Researcher: The target is a DUF4129 domain-containing protein from Streptomyces, possibly just one domain of it: MGEARATDVVGAACEALVAGLDSPALRILAACTRGEAEYDVPDLLPAALDELGLTFYPRDSEAGREAAVRALADQMLAGRLTPRELALRIHQRFGHQLPLAERLAELDDEYDILEYGDRTPAQIDAEVTAEARRLASGAGNDPIPRS

The starting antibody Fv, with heavy (HC) and light (LC) chains each numbered sequentially, is: VH: DVQLQESGPSLVKPSQTLSLTCSVTGDLTIVDSLSWIRKFPGNRLEYMGYVYDFLFTDYNPSLKSRISITRDTSKNQYYLDLNSVTTEDTATYYCANSRHDYWGQGTLVTVSA VL: DIVLTQSPATLSVTPGNSVSLSCRASQSLGKYLHWYQQKSHESPRLLIKYATFLLSGIPSRFSGSGSGTDFTLSINSVETEDFGMYFCQQSYPEILTFGGGTKLEIK

Here is the predicted structure of the unmutated complex.
Amino acid sequence: MGEARATDVVGAACEALVAGLDSPALRILAACTRGEAEYDVPDLLPAALDELGLTFYPRDSEAGREAAVRALADQMLAGRLTPRELALRIHQRFGHQLPLAERLAELDDEYDILEYGDRTPAQIDAEVTAEARRLASGAGNDPIPRS
Amino acid sequence: DVQLQESGPSLVKPSQTLSLTCSVTGDLTIVDSLSWIRKFPGNRLEYMGYVYDFLFTDYNPSLKSRISITRDTSKNQYYLDLNSVTTEDTATYYCANSRHDYWGQGTLVTVSA
Amino acid sequence: DIVLTQSPATLSVTPGNSVSLSCRASQSLGKYLHWYQQKSHESPRLLIKYATFLLSGIPSRFSGSGSGTDFTLSINSVETEDFGMYFCQQSYPEILTFGGGTKLEIK
């Protein structure tokens, strides 16, 4: 996770409350004024994530990087990203240092040389989508917990 | 086609914050994330970092304690803030798209007392 | 940390002659090496992606070769408009770095 403007985090907290996610720290974040947000957000965000039952990963851990890859894949499948945007974000963020992300990074290379090859954007989009579905199904060694 | 243009002060005093804006016009789909690169006197280039959205930004470790790169999507603008500048931050500052095939013209910032 | 070493630092050439510029990486980059030109008072211009792919609009006298740790930019029959700085840049693995540059100047 990189740095974000505090007001963008406050806006995201409001959207989460509208979507039905709720916690004491989330309510405090959503109630921040613009002046308070820069002061309070760094202290409140980890607590809000923990209160929602979301996993808090140490910065730059492999587990955290893998969780981010799967979350981006899910956002693409939900229509919040295009296949091209997914491939680019993965390649730019993780390079070639994360095995789970390697196929998406390679597909970004194919977008980048599209005008020199025989592939169409639709063909590459289809491969990105297939990979995103593979990642969402839990492929890549992570066991899926059952309750 | 897309145009990128840097703007901001050309002179900043030591210890102040250098603040620059990159404005994007034209085909906005070409700019998917925004990078800042600077060129020092003596022609050395340094990649400073990028911003994608509020969740995804990354910075050159050498600058991490004093750099912030942000965006305002409603204005199609991207921002560079570099805190606590010294004369060694004198450089021409460029913004560029993620694939580095579109660059702004660059803006020279001199840090001088 | 990936270090890109460009040589020579300065290369003097008479227009019409051909030159080769070297970029050597401290570890293997595979194909993830890119070449830029920067003339005086201009922004950097991307010439070649992925060691060998010449961008549209770049004259065919430019070519790139190499992989792994040793990369070469070649200019056949240098023209006066080619003088300036040339940089290599790596995009593997996480943060991009540039080489120190080669200045191509008239002999």
């Amino acid at each position: 996770m990189g740095e974000a403007r505090a007001t963008d985090v406050v806006g995201a907290a409001c959207e989460a409350l509208v979507a039905g996610l709720d916690s004491p720290a989330l309510r405090i974040l959503a109630a921040c004024t613009r002046g308070e947000a820069e002061y309070d957000v760094p202290d409140l965000l980890p607590a809000a994530l923990d209160e929602l039952g979301l996993t808090f990963y140490p910065r730059d851990s492999e587990a955290g990087r893998e969780a981010a890859v799967r979350a981006l894949a899910d956002q693409m499948l939900a229509g919040r990203l295009t296949p091209r945007e997914l491939a680019l974000r993965i390649h730019q963020r993780f390079g070639h240092q994360l095995p789970l992300a390697e196929r998406l990074a390679e597909l970004d290379d194919e977008y980048d040389i599209l005008e020199y090859g025989d592939r169409t954007p639709a063909q590459i989009d289809a491969e990105v989508t297939a990979e995103a579905r593979r990642l969402a199904s839990g492929a890549g060694n992570d066991p899926i917990p059952r309750s | 086609d897309v145009q990128l243009q840097e703007s901001g002060p050309s002179l900043v005093k030591p210890s102040q914050t250098l603040s620059l804006t990159c404005s994007v016009t034209g085909d906005l789909t070409i700019v998917d994330s925004l990078s800042w690169i600077r060129k020092f006197p003596g022609n050395r280039l340094e990649y400073m970092g990028y911003v994608y959205d509020f969740l995804f930004t990354d910075y050159n470790p050498s600058l991490k304690s004093r750099i912030s790169i942000t965006r305002d999507t409603s204005k199609n603008q991207y921002y560079l803030d570099l805190n606590s500048v010294t004369t060694e931050d004198t450089a021409t500052y460029y913004c560029a798209n993620s694939r580095h095939d579109y660059w702004g013209q660059g803006t020279l910032v001199t840090v001088s007392a | 940390d990936i270090v890109l070493t460009q040589s020579p630092a300065t290369l003097s050439v008479t227009p019409g002659n051909s030159v080769s510029l070297s970029c050597r990486a401290s570890q293997s980059l595979g194909k993830y090496l890119h070449w830029y030109q920067q003339k005086s008072h201009e922004s950097p211009r991307l010439l070649i992606k992925y060691a060998t792919f010449l961008l549209s609009g770049i004259p065919s006298r430019f070519s790139g070769s190499g992989s792994g740790t040793d990369f070469t930019l070649s200019i056949n029959s240098v023209e006066t408009e080619d003088f300036g700085m040339y940089f290599c840049q790596q995009s593997y693995p996480e943060i991009l770095t540039f080489g120190g540059g080669t200045k191509l100047e008239i002999k």

Modeller: Every structure and change in binding here is a prediction, not a measurement.

Researcher: Does HC Y50L+L55A with LC L54K bind better or worse than the starting design?

Modeller: Worse, by prediction, so the start remains the baseline. In CDR-H2, Y50 rests against target Q92 and L55 has no stable contact, while the backbone of LC L54 hydrogen-bonds to target Y116. Losing the tyrosine ring may matter, but the variant has no reliable pose to show it.

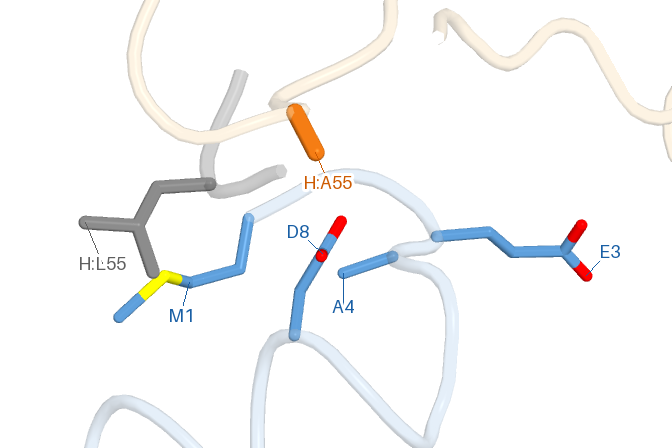
HC L55A, laid onto the earlier pose near target M1, E3, A4 and D8, with the old side chain gray, the new one orange and the target blue. Each close-up shows one of several predicted models, with close polar atoms joined by dashes; some don't hold up in repeat predictions, and the text doesn't count them.

Researcher: Would HC L55F with LC S56T hold the target more firmly?

Modeller: No, about as firmly in the model, and the baseline stays. The pose shifts, but HC 55 still finds no lasting partner. LC 56, in CDR-L2, keeps its hydrogen bond to target Y116, probably because that bond uses the backbone, which serine and threonine share.

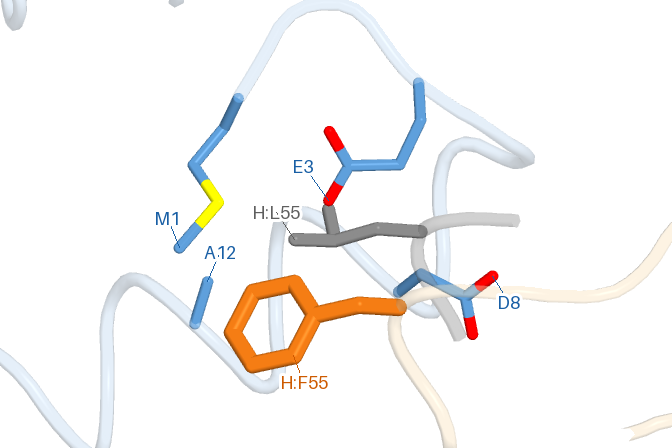
HC L55F with target M1, E3, D8 and A12.

Researcher: Would LC K49H+L54V+S56Y hurt binding?

Modeller: Yes, it's predicted to hurt badly, so we drop it. Framework residue K49 packs against target D112, forms a salt bridge with it and hydrogen-bonds to its backbone. Histidine is shorter and mostly neutral, so plausibly a poor substitute. However, the other swaps alter both residues bonded to target Y116, and the new pose is too uncertain to apportion blame.

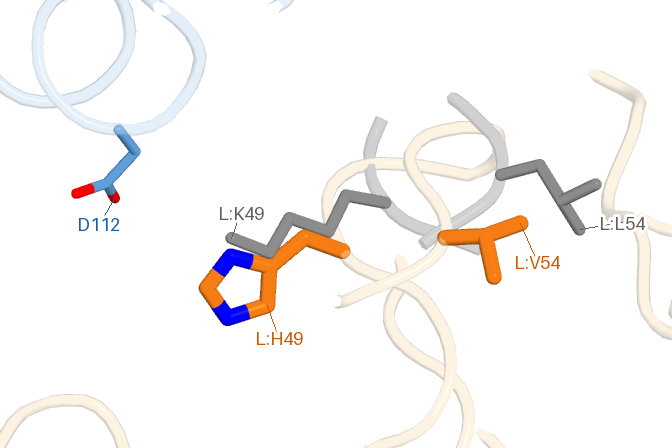
LC K49H+L54V with target D112.

Researcher: What does LC E94V do to binding?

Modeller: It improves predicted binding and becomes the baseline. In CDR-L3, the glutamate only grazes target Q97, whereas valine packs against target F94. A nonpolar side chain probably suits that aromatic neighbour better than a charge. The pose shifts too: LC Y92 gains a backbone-to-backbone hydrogen bond with target H96, and LC S56 settles against target Y116, though LC L54 loses its bond there.

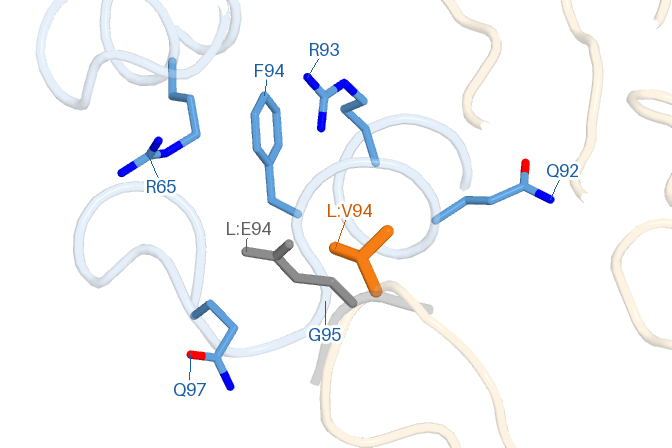
LC E94V with target R65, Q92, R93, F94, G95 and Q97.

Researcher: Is HC R99Q with LC K49R+Y50N better or worse than that baseline?

Modeller: Far worse, as computed, and it's discarded. HC R99, in CDR-H3, forms a salt bridge with target D108, and LC K49 forms one with D112. LC Y50 hydrogen-bonds to target D109 and D112 and lies against I113. No dependable pose emerges, but removing a positive charge and a tyrosine plausibly weakens the hold on this acidic helix.

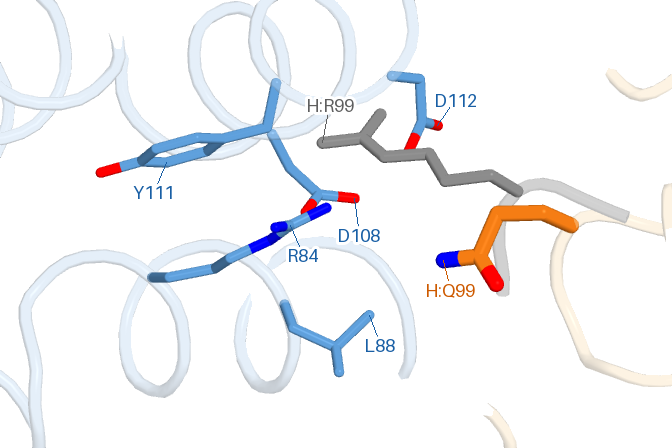
HC R99Q with target R84, L88, D108, Y111 and D112.

Researcher: Would HC D32L with LC F53L give a firmer hold?

Modeller: Yes, the prediction is firmer, and both swaps carry forward. HC 32, in CDR-H1, packs against target L88 either way, but leucine is likely a better hydrophobic partner than aspartate. LC 53 goes from contacting target I113 to contacting Y116 as well. Either swap could drive the gain, which comes despite lost salt bridges to target D108 and D109 and a lost hydrogen bond to H96.

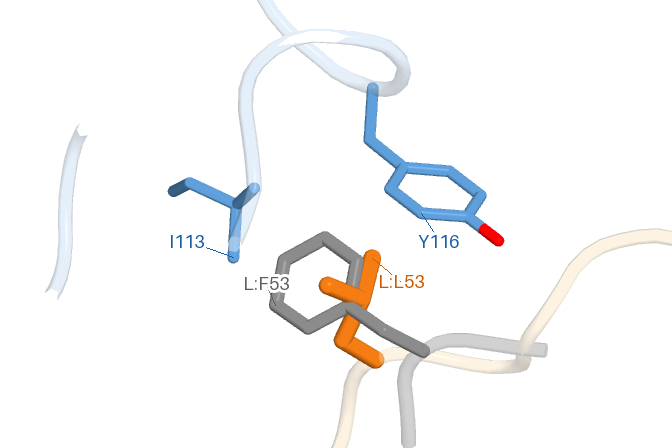
LC F53L with target I113 and Y116.

Researcher: Does HC Y50D with LC L55Q hurt?

Modeller: Yes, it's expected to, so the baseline stands. HC Y50 packs against target Q92 and LC L55 against target Y116, and their replacements hardly reach those partners. LC S56 also loses its hold on Y116. Some contacts form elsewhere, but apparently too little to make up for the lost aromatic and aliphatic surface.

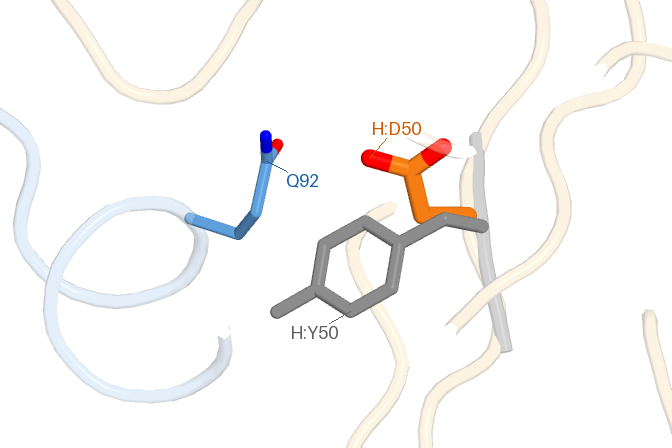
HC Y50D with target Q92, the old binder laid onto the new pose.

Researcher: Explain what HC Y52N+F56L with LC L53Y does.

Modeller: It impairs modelled binding and isn't kept. HC Y52 spreads across target E85, L88 and R89, while the smaller asparagine only brushes R89. HC 56 loses its faint contact with R89, and LC 53 keeps target I113 and Y116. The lost packing at HC 52 is my main suspect, though this round doesn't isolate it.

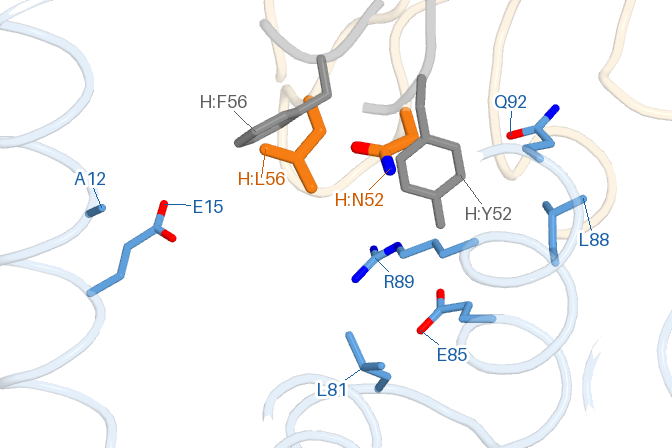
HC Y52N+F56L with target A12, E15, L81, E85, L88, R89 and Q92.

Researcher: Better or worse with HC Y52F and LC P93G?

Modeller: Predicted better, making this the baseline. Phenylalanine covers the same target E85, L88 and R89, so the hydroxyl seems dispensable. Glycine, like proline, only skims target G95 and Q97. The gains lie next door: LC Y92 now packs against target Q97 and LC V94 against target R93, perhaps because glycine lets the loop adjust. LC Y32 loses its hydrogen bond to target D109.

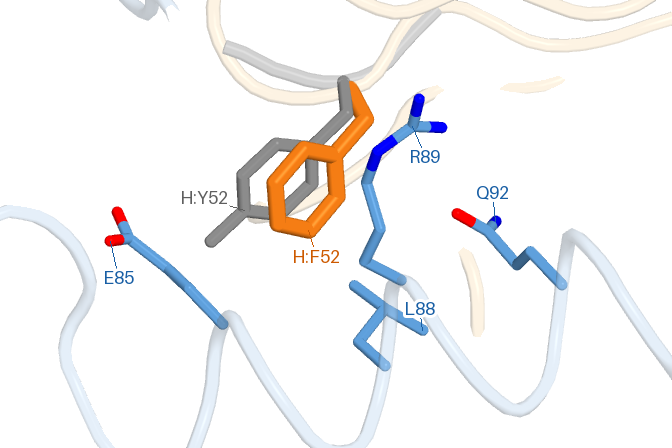
HC Y52F with target E85, L88, R89 and Q92, the old binder laid onto the new pose.

Researcher: Would HC F54D+R99K with LC S91N grip more firmly?

Modeller: Yes, according to the model, and all three join the baseline. HC 99 stays positive and against target D112, but its salt bridge moves from D112 to D108. HC D54 just reaches target R34, where phenylalanine has no stable partner. LC N91 adds a light touch on target D109 to those on H91 and H96. These small differences don't clearly explain the gain.

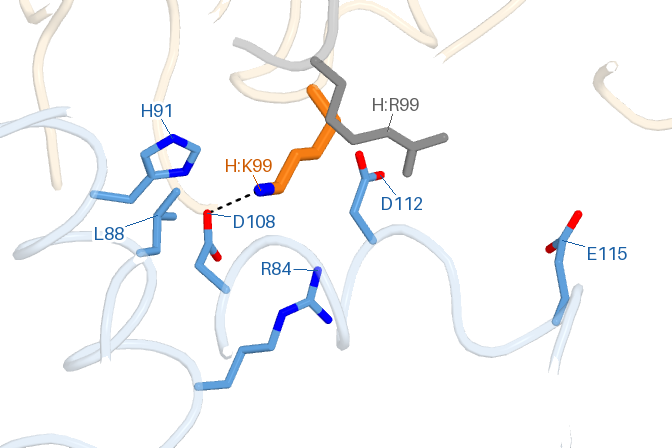
HC R99K with target R84, L88, H91, D108, D112 and E115.

Researcher: Would HC D54T with LC Y92E+G93D do any harm?

Modeller: Yes, predicted binding falls, so we leave them out. Both new acids hydrogen-bond to target Q97, and LC 92 keeps its backbone bond to target H96. But the tyrosine's packing on H96 and Q97 disappears, as does HC 54's slight contact with target R34. The ring may be worth more than the added hydrogen bonds, which compete with water.

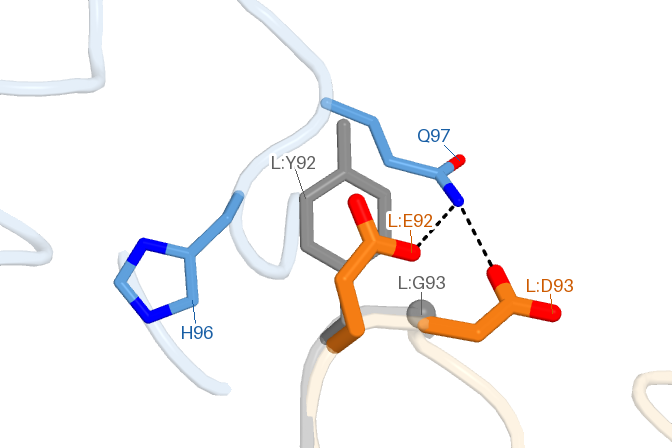
LC Y92E+G93D with target H96 and Q97.

Researcher: What is the effect of LC Y32S+N91D+I95P?

Modeller: It enhances computed binding and gives a new baseline. LC 91 goes from glancing contacts to packing against target H91 and bonding to it through the backbone, although the aspartate sits near like-charged target D109. LC 32 gives up its packing on target H96, and LC 95 stays without a stable contact. Elsewhere, HC D54 gains a salt bridge to target R89, and HC F52 trades target E85 for Q92. The benefit may lie in this rearrangement, so no single swap gets the credit.

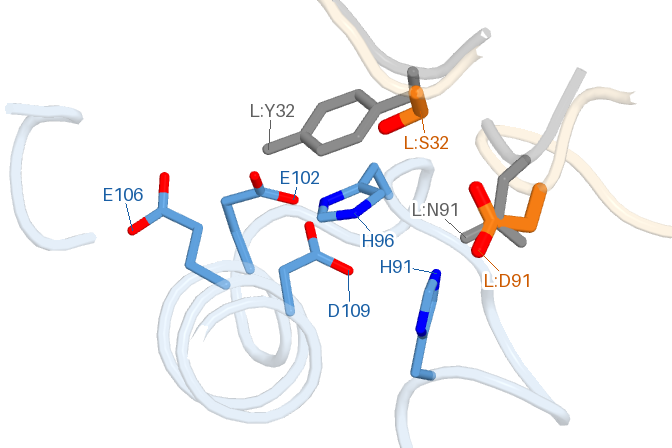
LC N91D+Y32S with target H91, H96, E102, E106 and D109.

Researcher: Does HC L32V+T57L+S98T beat the baseline or fall behind?

Modeller: Neither; the prediction is about the same, so the baseline holds. HC 32 and 98 both stay against target L88, though valine loses target R84, and HC 57 has no stable partner either way. HC Y47 replaces S33 in bonding to target Q92, and HC D53 takes over D54's salt bridge to target R89. These exchanges seem to balance.

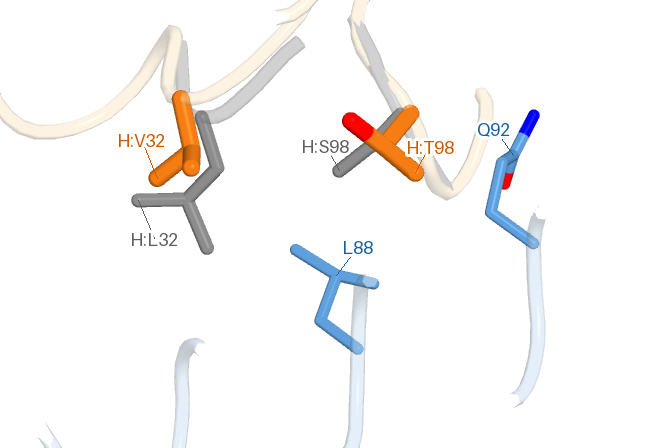
HC L32V+S98T with target L88 and Q92, the old binder laid onto the new pose.

Researcher: Would HC S98Y with LC V94N hold on more tightly?

Modeller: No, less tightly in the model, and it's set aside. HC Y98 keeps target L88, adds Q92 and hydrogen-bonds to H91. LC N94 bonds to the backbone of target Q92 and R93, but gives up valine's packing on target F94 and backbone bond to Q97. The salt bridge from HC D54 to target R89 also goes. Those losses probably outweigh the new contacts.

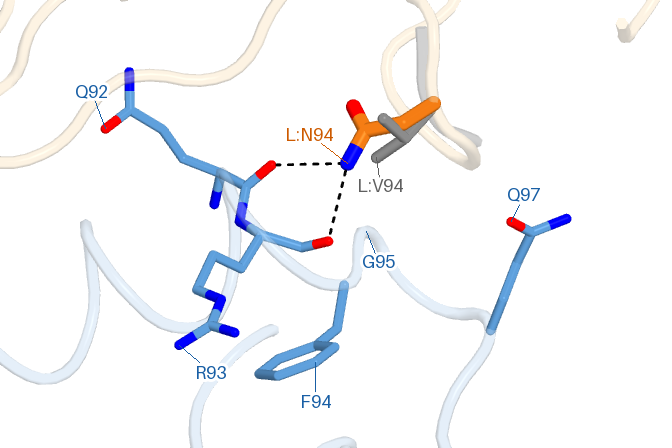
LC V94N with target Q92, R93, F94, G95 and Q97.

Researcher: Would HC F52I hurt?

Modeller: No real effect is predicted, and we keep phenylalanine. Isoleucine still packs against target L88 and R89 but loses Q92. HC F56 picks up target L72 and R89, and HC D53 takes over the salt bridge. Nonpolar bulk seems to be enough here, even without a ring.

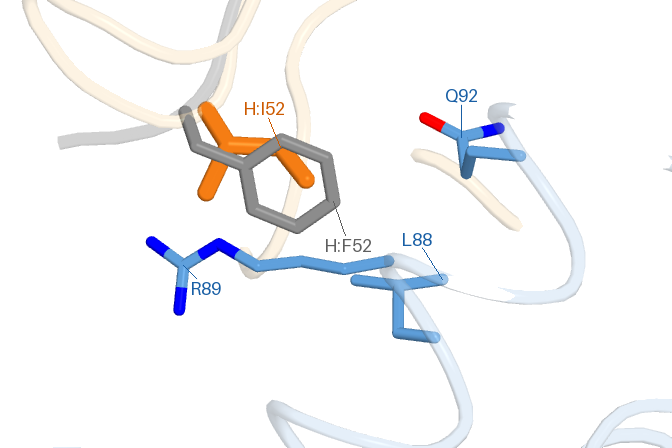
HC F52I with target L88, R89 and Q92, the old binder laid onto the new pose.

Researcher: Which design is best overall?

Modeller: The baseline reached with LC Y32S+N91D+I95P. It has a confidently modelled interface and is predicted to bind far better than the start. Altogether it carries HC D32L+Y52F+F54D+R99K and LC Y32S+F53L+S91D+P93G+E94V+I95P: VH: DVQLQESGPSLVKPSQTLSLTCSVTGDLTIVLSLSWIRKFPGNRLEYMGYVFDDLFTDYNPSLKSRISITRDTSKNQYYLDLNSVTTEDTATYYCANSKHDYWGQGTLVTVSA VL: DIVLTQSPATLSVTPGNSVSLSCRASQSLGKSLHWYQQKSHESPRLLIKYATLLLSGIPSRFSGSGSGTDFTLSINSVETEDFGMYFCQQDYGVPLTFGGGTKLEIK

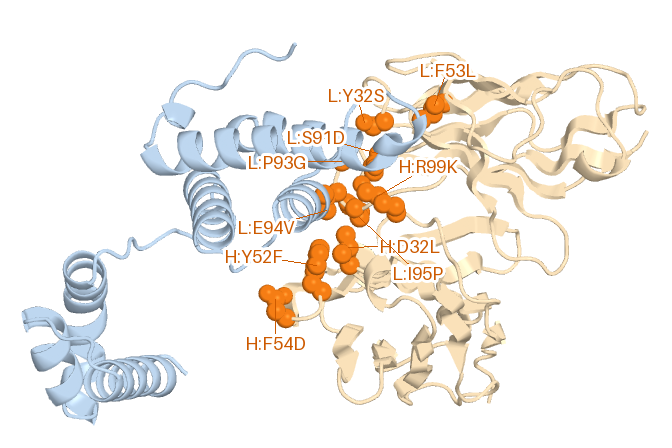
The whole final complex, with the target pale blue, the binder pale orange and side chains that differ from the start as orange spheres.

Researcher: What does this target want from a binder?

Modeller: Around target L88, R89 and Q92, the predictions favor nonpolar side chains at HC 32 and 52, tyrosine at HC 50 and a nearby acid for R89. Target D108, D109 and D112 suit positive charges at HC 99 and LC 49, plus tyrosine at LC 50. Leucines at LC 53 and 55 cover target I113 and Y116, helped by a backbone bond from LC 56. Along target H91 to Q97, the favored set is aspartate at LC 91, tyrosine at LC 92 and valine at LC 94.

The predictions argue against removing those positive charges or trading packing side chains for polar ones, even when hydrogen bonds appear. Most swaps come in groups, though, and only LC E94V shows a predicted gain in isolation.